The target is a MADF domain-containing protein from the bean weevil Acanthoscelides obtectus, and the sequence used here may be just one domain of it. The binding site is mostly helical, with aromatic and aliphatic side chains flanked by charged residues and loops.

Target sequence: MNDELLIQLVEKCPHIYNKTLKEYKDDKMKENNWLSIAEFLDSEPAIVKKRWDNLRDRFVRAYRQYNTVLPSGSGGETQK

The starting design is an 86-residue minibinder: DEEEEEEEEEEVRRYIRTIKLAMRANPVSDEEADRELLRDLDAHLREFRRRRRRGGDGREAVESFKLLVEIAYIRFMARAEAAAAQ

This is the structural model for those sequences.
């Protein structure tokens, strides 16, 4: 599956991921968008949703790993 | 509310700092993917500040910013891995 194309398609459908949008709560609209994305990728909605969840999970893990709490004073100083 | 705006600005800056750290620590790196992520972070920060100057909902602007940065980082990972895997 082409992850870059999947990401591009999801980016065009902000109500799939942006919970601040009213349309985010519209389950029918979200499902229709997933169907369109899957069709474009010659795949199935369940498969593309699972791949997106996996990509998001990788982001969450990366963010959590590097969101180490340094007091703001320590994090601001560089040697150079 | 100036205190709330300052907290939102700091939250956004901390988010960018964390993403830059994750980018630099990524064992699979690609210089072009790095540059694109940095460009996206700058663009999203500018948009966040523009929305606040226009009087938009600050909490909504922070959430939108975080989601856009999340997508930018996911794309960065996919591009870096594609470059390494060929």
């Amino acid at each position: 599956m082409n992850d870059e194309l999947l990401i591009q398609l999801v980016e065009k459908c902000p109500h799939i991921y942006n919970k601040t949008l009213k349309e985010y709560k519209d389950d029918k609209m979200k499902e229709n968008n997933w169907l369109s994305i899957a069709e474009f990728l010659d795949s199935e909605p369940a498969i593309v949703k699972k791949r997106w969840d996996n990509l998001r999970d990788r982001f969450v893990r990366a963010y959590r790993q590097y969101n180490t709490v340094l007091p703001s004073g320590s994090g601001g100083e560089t040697q150079k | 509310d100036e205190e709330e705006e300052e907290e939102e600005e700091e939250e956004v800056r901390r988010y960018i700092r964390t993403i830059k750290l994750a980018m630099r620590a990524n064992p699979v790196s690609d210089e072009e993917a790095d540059r694109e992520l940095l460009r996206d972070l700058d663009a999203h920060l500018r948009e966040f500040r523009r929305r606040r100057r226009r009087g938009g909902d600050g909490r909504e602007a922070v959430e939108s910013f975080k989601l856009l940065v999340e997508i930018a980082y996911i794309r960065f990972m996919a591009r870096a891995e594609a470059a390494a895997a060929q």

The binder's first helix lies against target F59, Y63, Y66 and N67. Its third helix runs from the target's N18–T20 loop, across Y17, W52 and F59, to E4 and R58. All structures and outcomes here are computed, and none was measured in an experiment. Each mutant is made from the best design so far and compared with it, and mutations always refer to the binder.

Binder E60, in the third helix, rests against target T20. What does E60H do?

Prediction: Affinity is about the same, and the mutation is not kept. Histidine leans on T20 as glutamate did, which suggests that this contact does not depend on a negative charge.

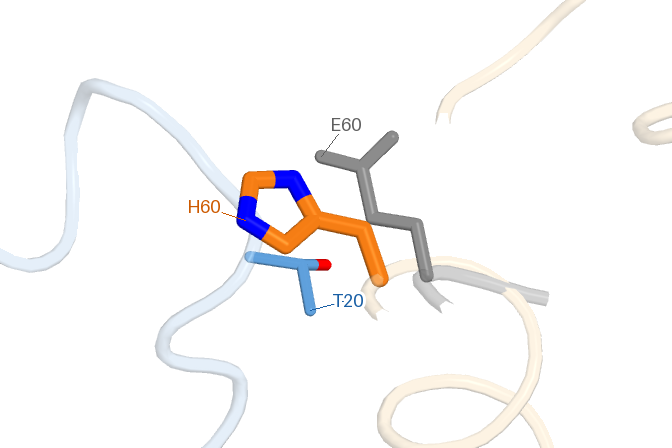
E60H beside target T20, with the old side chain in gray, the new one in orange and target residues in blue. These views use one predicted model apiece and draw its polar contacts as dashes; the text follows the consensus of the predictions, so the two can differ.

Binder R75 lies against target I7, and binder R79 forms a salt bridge with target E4. How does the double mutant R75S, R79H fare?

Prediction: It binds more weakly in the model and is set aside. S75 only grazes I7, and H79 hardly reaches E4. Shorter side chains probably give up both packing and charge pairing, though the two effects cannot be separated.

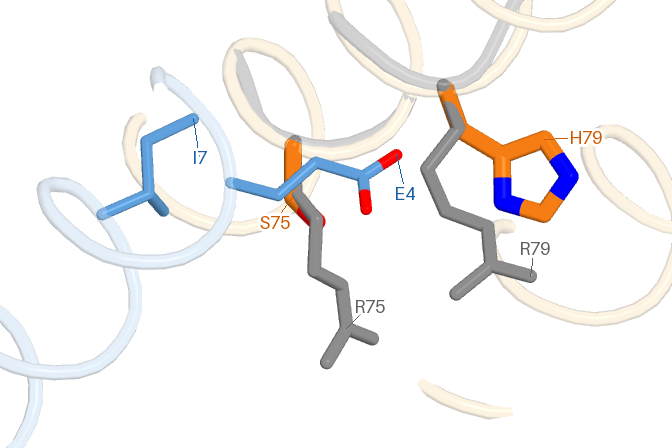
R75S and R79H with target E4 and I7.

Binder L67 sits against target Y17 and N18. What happens with the smaller, polar side chain of L67S?

Prediction: Predicted affinity increases, and this mutant becomes the best design so far. Serine stays in contact with Y17 and forms a hydrogen bond to its backbone. A small hydroxyl group seems to suit this loop edge, where it can satisfy a backbone group that leucine could only cover.

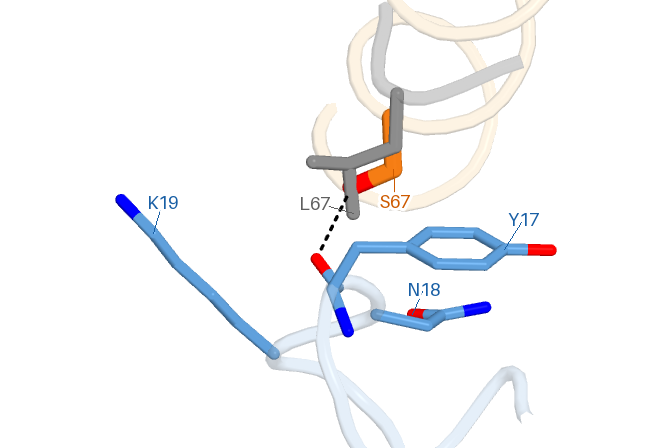
L67S with target Y17, N18 and K19.

Binder E70 makes a salt bridge with target R56 and touches F59. What is the effect of E70P?

Prediction: There is little change in computed binding, and E70 stays. Proline still meets F59, but the salt bridge is gone, as is the hydrogen bond from binder S67 to target Y17. Proline also tends to strain a helix, so the contacts do not explain why it is tolerated.

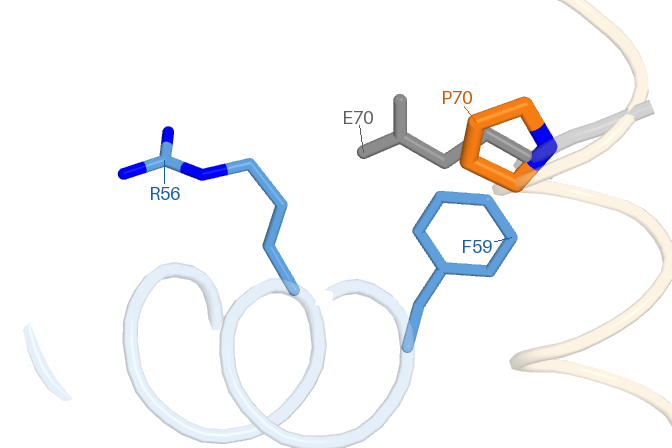
E70P with target R56 and F59.

Binder T18, in the first helix, nestles among target Y63, Y66 and N67, while binder A78 only skims target D3, E4 and I7. What if both grow, with T18I and A78Y?

Prediction: The pair is predicted to weaken binding and is dropped. Yet I18 extends to target L70, Y78 presses against D3, E4 and I7, and binder R14 gains hydrogen bonds to target N67. The added contacts do not account for the loss. A bulky ring may be costly beside the two acidic residues, but neither mutation is tested alone.

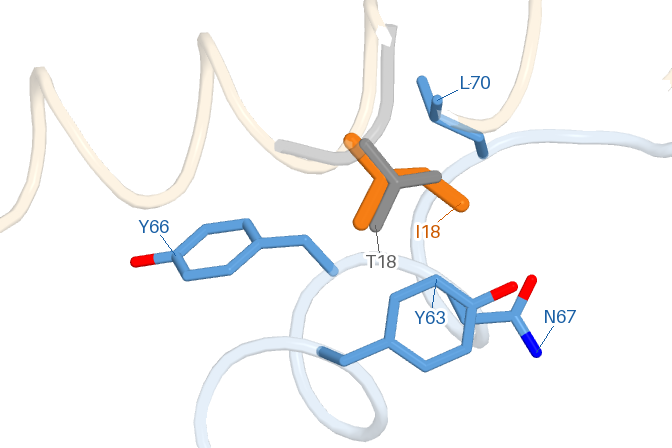
T18I with target Y63, Y66, N67 and L70.

Binder T18 again contacts target Y63, Y66 and N67, and binder M77 lies along target R58. How do T18V and M77L perform together?

Prediction: Modelled affinity hardly moves, so neither is retained. Valine and leucine keep the same partners, as might be expected of conservative replacements. Binder R14 gains hydrogen bonds to target N67 and the backbone of P71, with no clear net benefit.

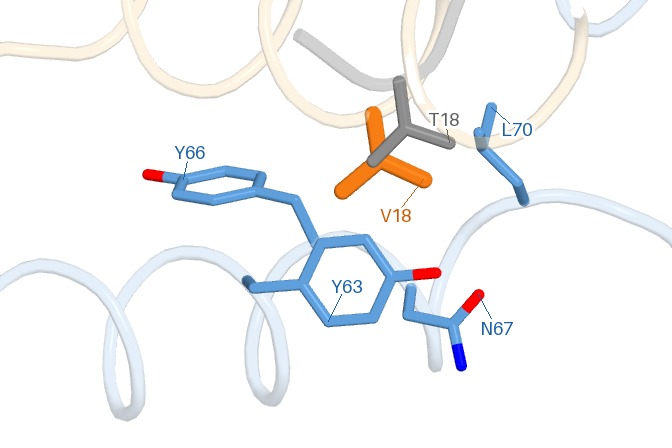
T18V with target Y63, Y66, N67 and L70.

The ring of binder Y15 leans on target Y63. What follows from Y15H?

Prediction: This mutant is a poorer predicted binder, and tyrosine stays. Histidine remains against Y63 and even forms a hydrogen bond with it. The larger, less polar tyrosine ring probably covers this aromatic surface better, and the new bond does not appear to compensate.

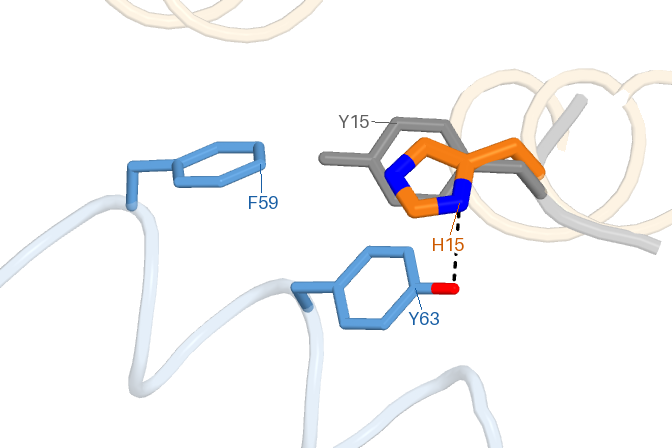
Y15H with target F59 and Y63.

Returning to binder E60 and its contact with target T20, what does E60A do?

Prediction: Binding is predicted to be essentially unchanged, and E60 remains. Alanine scarcely reaches T20, while binder M77 picks up a contact with target F59. With glutamate, histidine and alanine all faring alike, position 60 seems to contribute little.

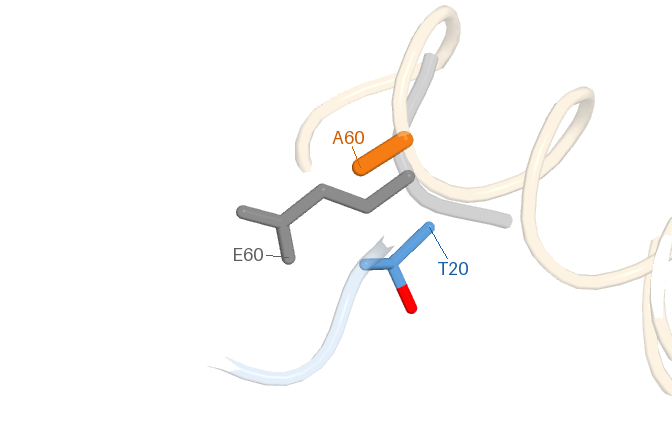
E60A beside target T20.

Binder S64 lightly brushes target N18 and T20, and binder T18 still sits among target Y63, Y66 and N67. What comes of combining T18V with S64T?

Prediction: The mutant is predicted to bind more tightly, and both mutations are carried forward. T64 forms a hydrogen bond to target T20, and V18 adds target L70 to its neighbours. Binder R14 also touches L70 and bonds to the side chain and backbone of N67. Since T18V gave no gain alongside M77L, the new bond to the loop is a plausible contributor, but S64T is not tested alone.

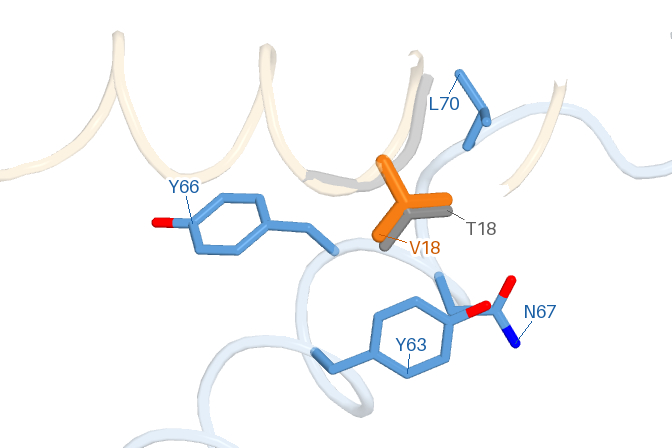
T18V amid target Y63, Y66, N67 and L70.

Binder I19 rests on target F59, and binder M77 on target R58. How does the design respond to I19F and M77D?

Prediction: Predicted affinity decreases sharply, and both are discarded. D77 forms a salt bridge with R58, but F19, despite its size, almost loses touch with F59. Contacts shift along the first helix: binder A25 leaves target Y66, and binder R14 loses its hold on L70 and the N67 backbone. The phenylalanine may disturb how the helix sits, or aspartate may be too polar for a spot where methionine and leucine both fit.

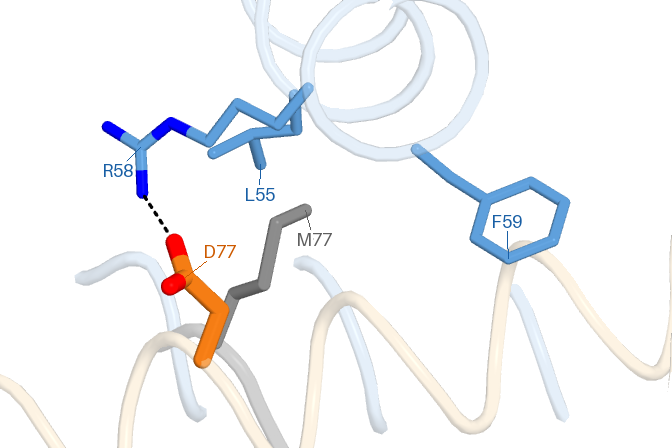
M77D with target L55, R58 and F59.

Binder D1 has no lasting contact with the target, and binder A25 touches target Y66. What do D1S and A25G bring?

Prediction: Together they are predicted to strengthen binding, giving a new best design so far. S1 also stays clear of the target, while the backbone of G25 forms a hydrogen bond with Y66. Binder T64 gains a bond to target N18 too. Removing the methyl group may let Y66 approach the backbone, although a contribution from D1S cannot be excluded.

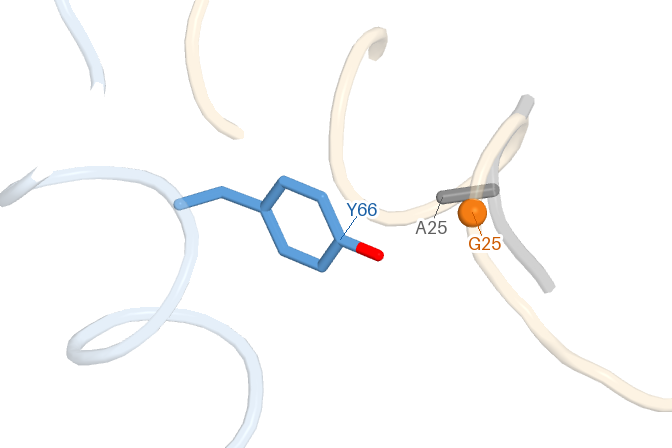
A25G beside target Y66.

Binder A78 is in faint contact with target D3, E4 and I7, and binder R79 lies against E4 in a salt bridge. What is the result of A78L with R79T?

Prediction: The mutant is expected to bind more weakly and is not kept. Leucine fits against target D3, I7 and L55, but T79 makes no stable contact, and binder T64 loses its bond to target T20. The lost salt bridge may outweigh the extra packing. However, both mutants that enlarge position 78 fare worse, so bulk there could also be responsible.

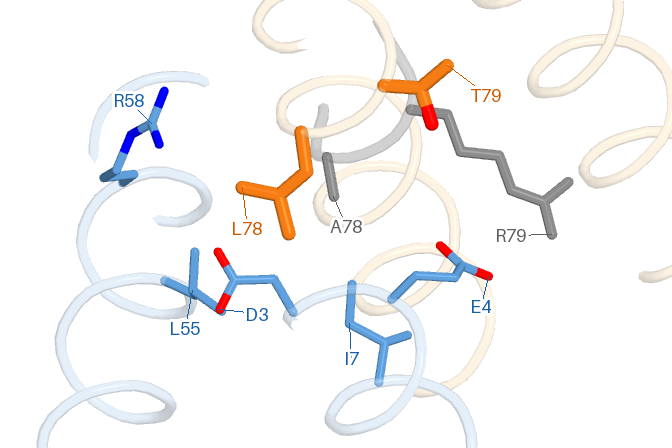
A78L and R79T with target D3, E4, I7, L55 and R58.

Binder A22 sits against target Y66. What does A22D do?

Prediction: Computed affinity falls steeply, so alanine stays. Aspartate still touches Y66, but contacts disappear along both helices: binder V18 with target N67, binder T64 with target N18, and binder Y73 with target A62. A larger, charged group probably cannot be buried comfortably here and shifts the whole binder.

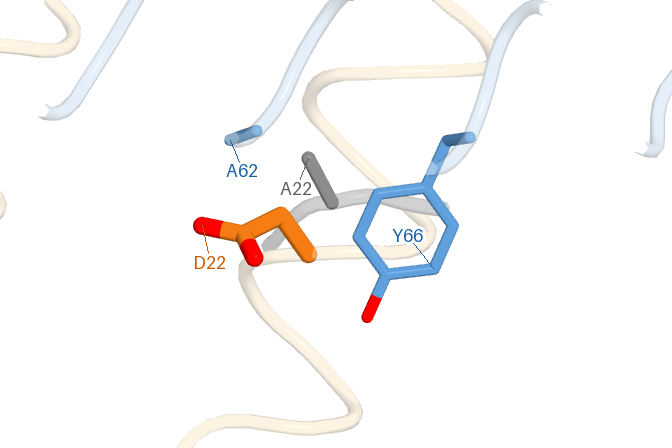
A22D with target A62 and Y66.

Binder R14 now forms hydrogen bonds with the side chain of target N67 and the backbones of N67 and L70. How does R14L compare?

Prediction: It is predicted to weaken binding, and arginine is retained. Leucine makes only glancing contact with L70, and binder T64 loses its bond to target N18. The likely reason is that leucine lacks the reach and hydrogen-bond donors needed at the end of this target helix.

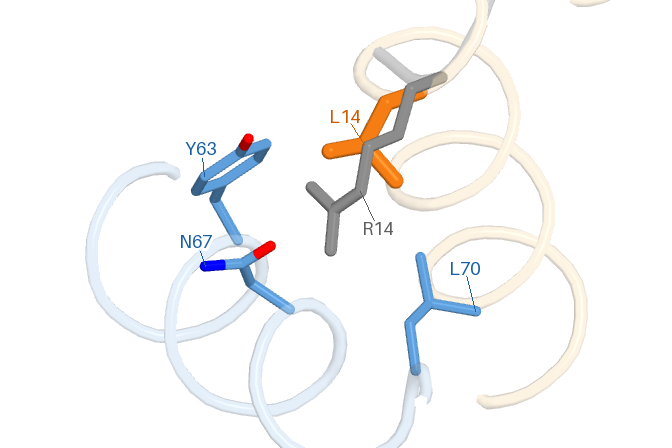
R14L with target Y63, N67 and L70.

Binder L21 contacts target Y66 and L70. What happens with L21V?

Prediction: Predicted affinity is about level, and L21 stays. The shorter valine keeps Y66 but lets go of L70, suggesting that this particular contact with L70 matters little.

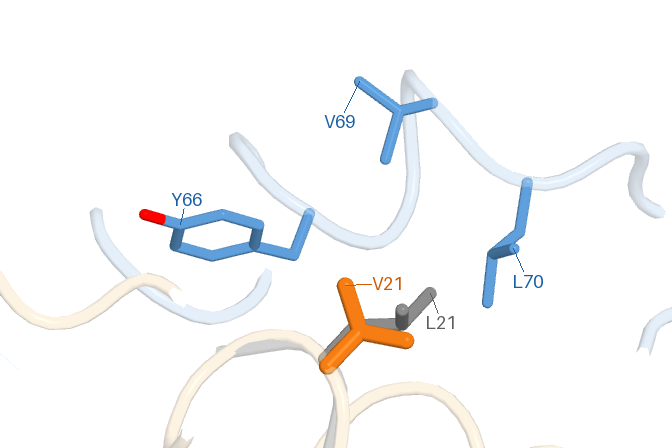
L21V with target Y66, V69 and L70.

Binder R24 has no persistent target partner, whereas binder E81 forms a salt bridge with target R58. What do R24A and E81G do?

Prediction: The mutant is a poorer predicted binder and is set aside. Neither new residue holds a contact with the target. Losing the salt bridge is the simplest explanation, though glycine may also loosen the helix, and R24A could act indirectly.

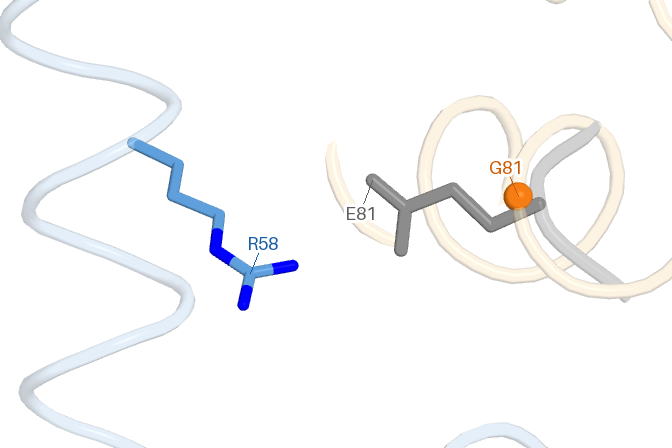
E81G beside target R58.

The best design overall carries D1S, T18V, A25G, S64T and L67S. It is a far better predicted binder than the starting design, and its interface is modelled with confidence.

Final sequence: SEEEEEEEEEEVRRYIRVIKLAMRGNPVSDEEADRELLRDLDAHLREFRRRRRRGGDGREAVETFKSLVEIAYIRFMARAEAAAAQ

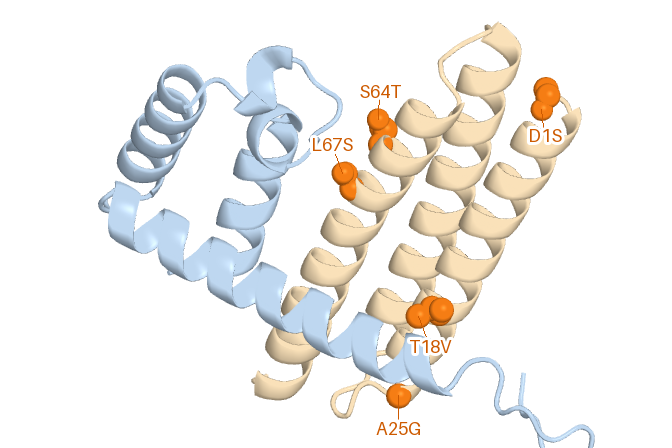
The final complex, with the target in pale blue, the binder in pale orange and side chains that differ from the start as orange spheres.

For this target, the predictions favor a nonpolar centre edged with well-placed polar groups. On the binder's first helix, they favor tyrosine at 15 against target Y63, a small uncharged residue at 22 against Y66, and arginine at 14 to bond with N67 and the L70 backbone. Binder V18, I19 and G25 complete this face, although their support comes only from paired mutations.

On the third helix, the predictions favor small hydroxyl side chains beside the target's Y17–T20 stretch: serine at 67 and, less certainly, threonine at 64. Binder I71, Y73 and I74, which are never mutated, cover the hydrophobic patch around target Y17, W52, L55 and F59. Binder R75, R79 and E81 pair with target E11, E4 and R58, and every mutant that removes any of them is predicted to bind more weakly.

Positions 21, 60 and 70 tolerate the replacements tried. The predictions argue most clearly against aspartate at 22, leucine at 14 and histidine at 15, and, from paired mutations, against bulk at 78 and the combination of I19F with M77D. An added hydrogen bond, salt bridge or packing contact does not by itself ensure a better predicted binder.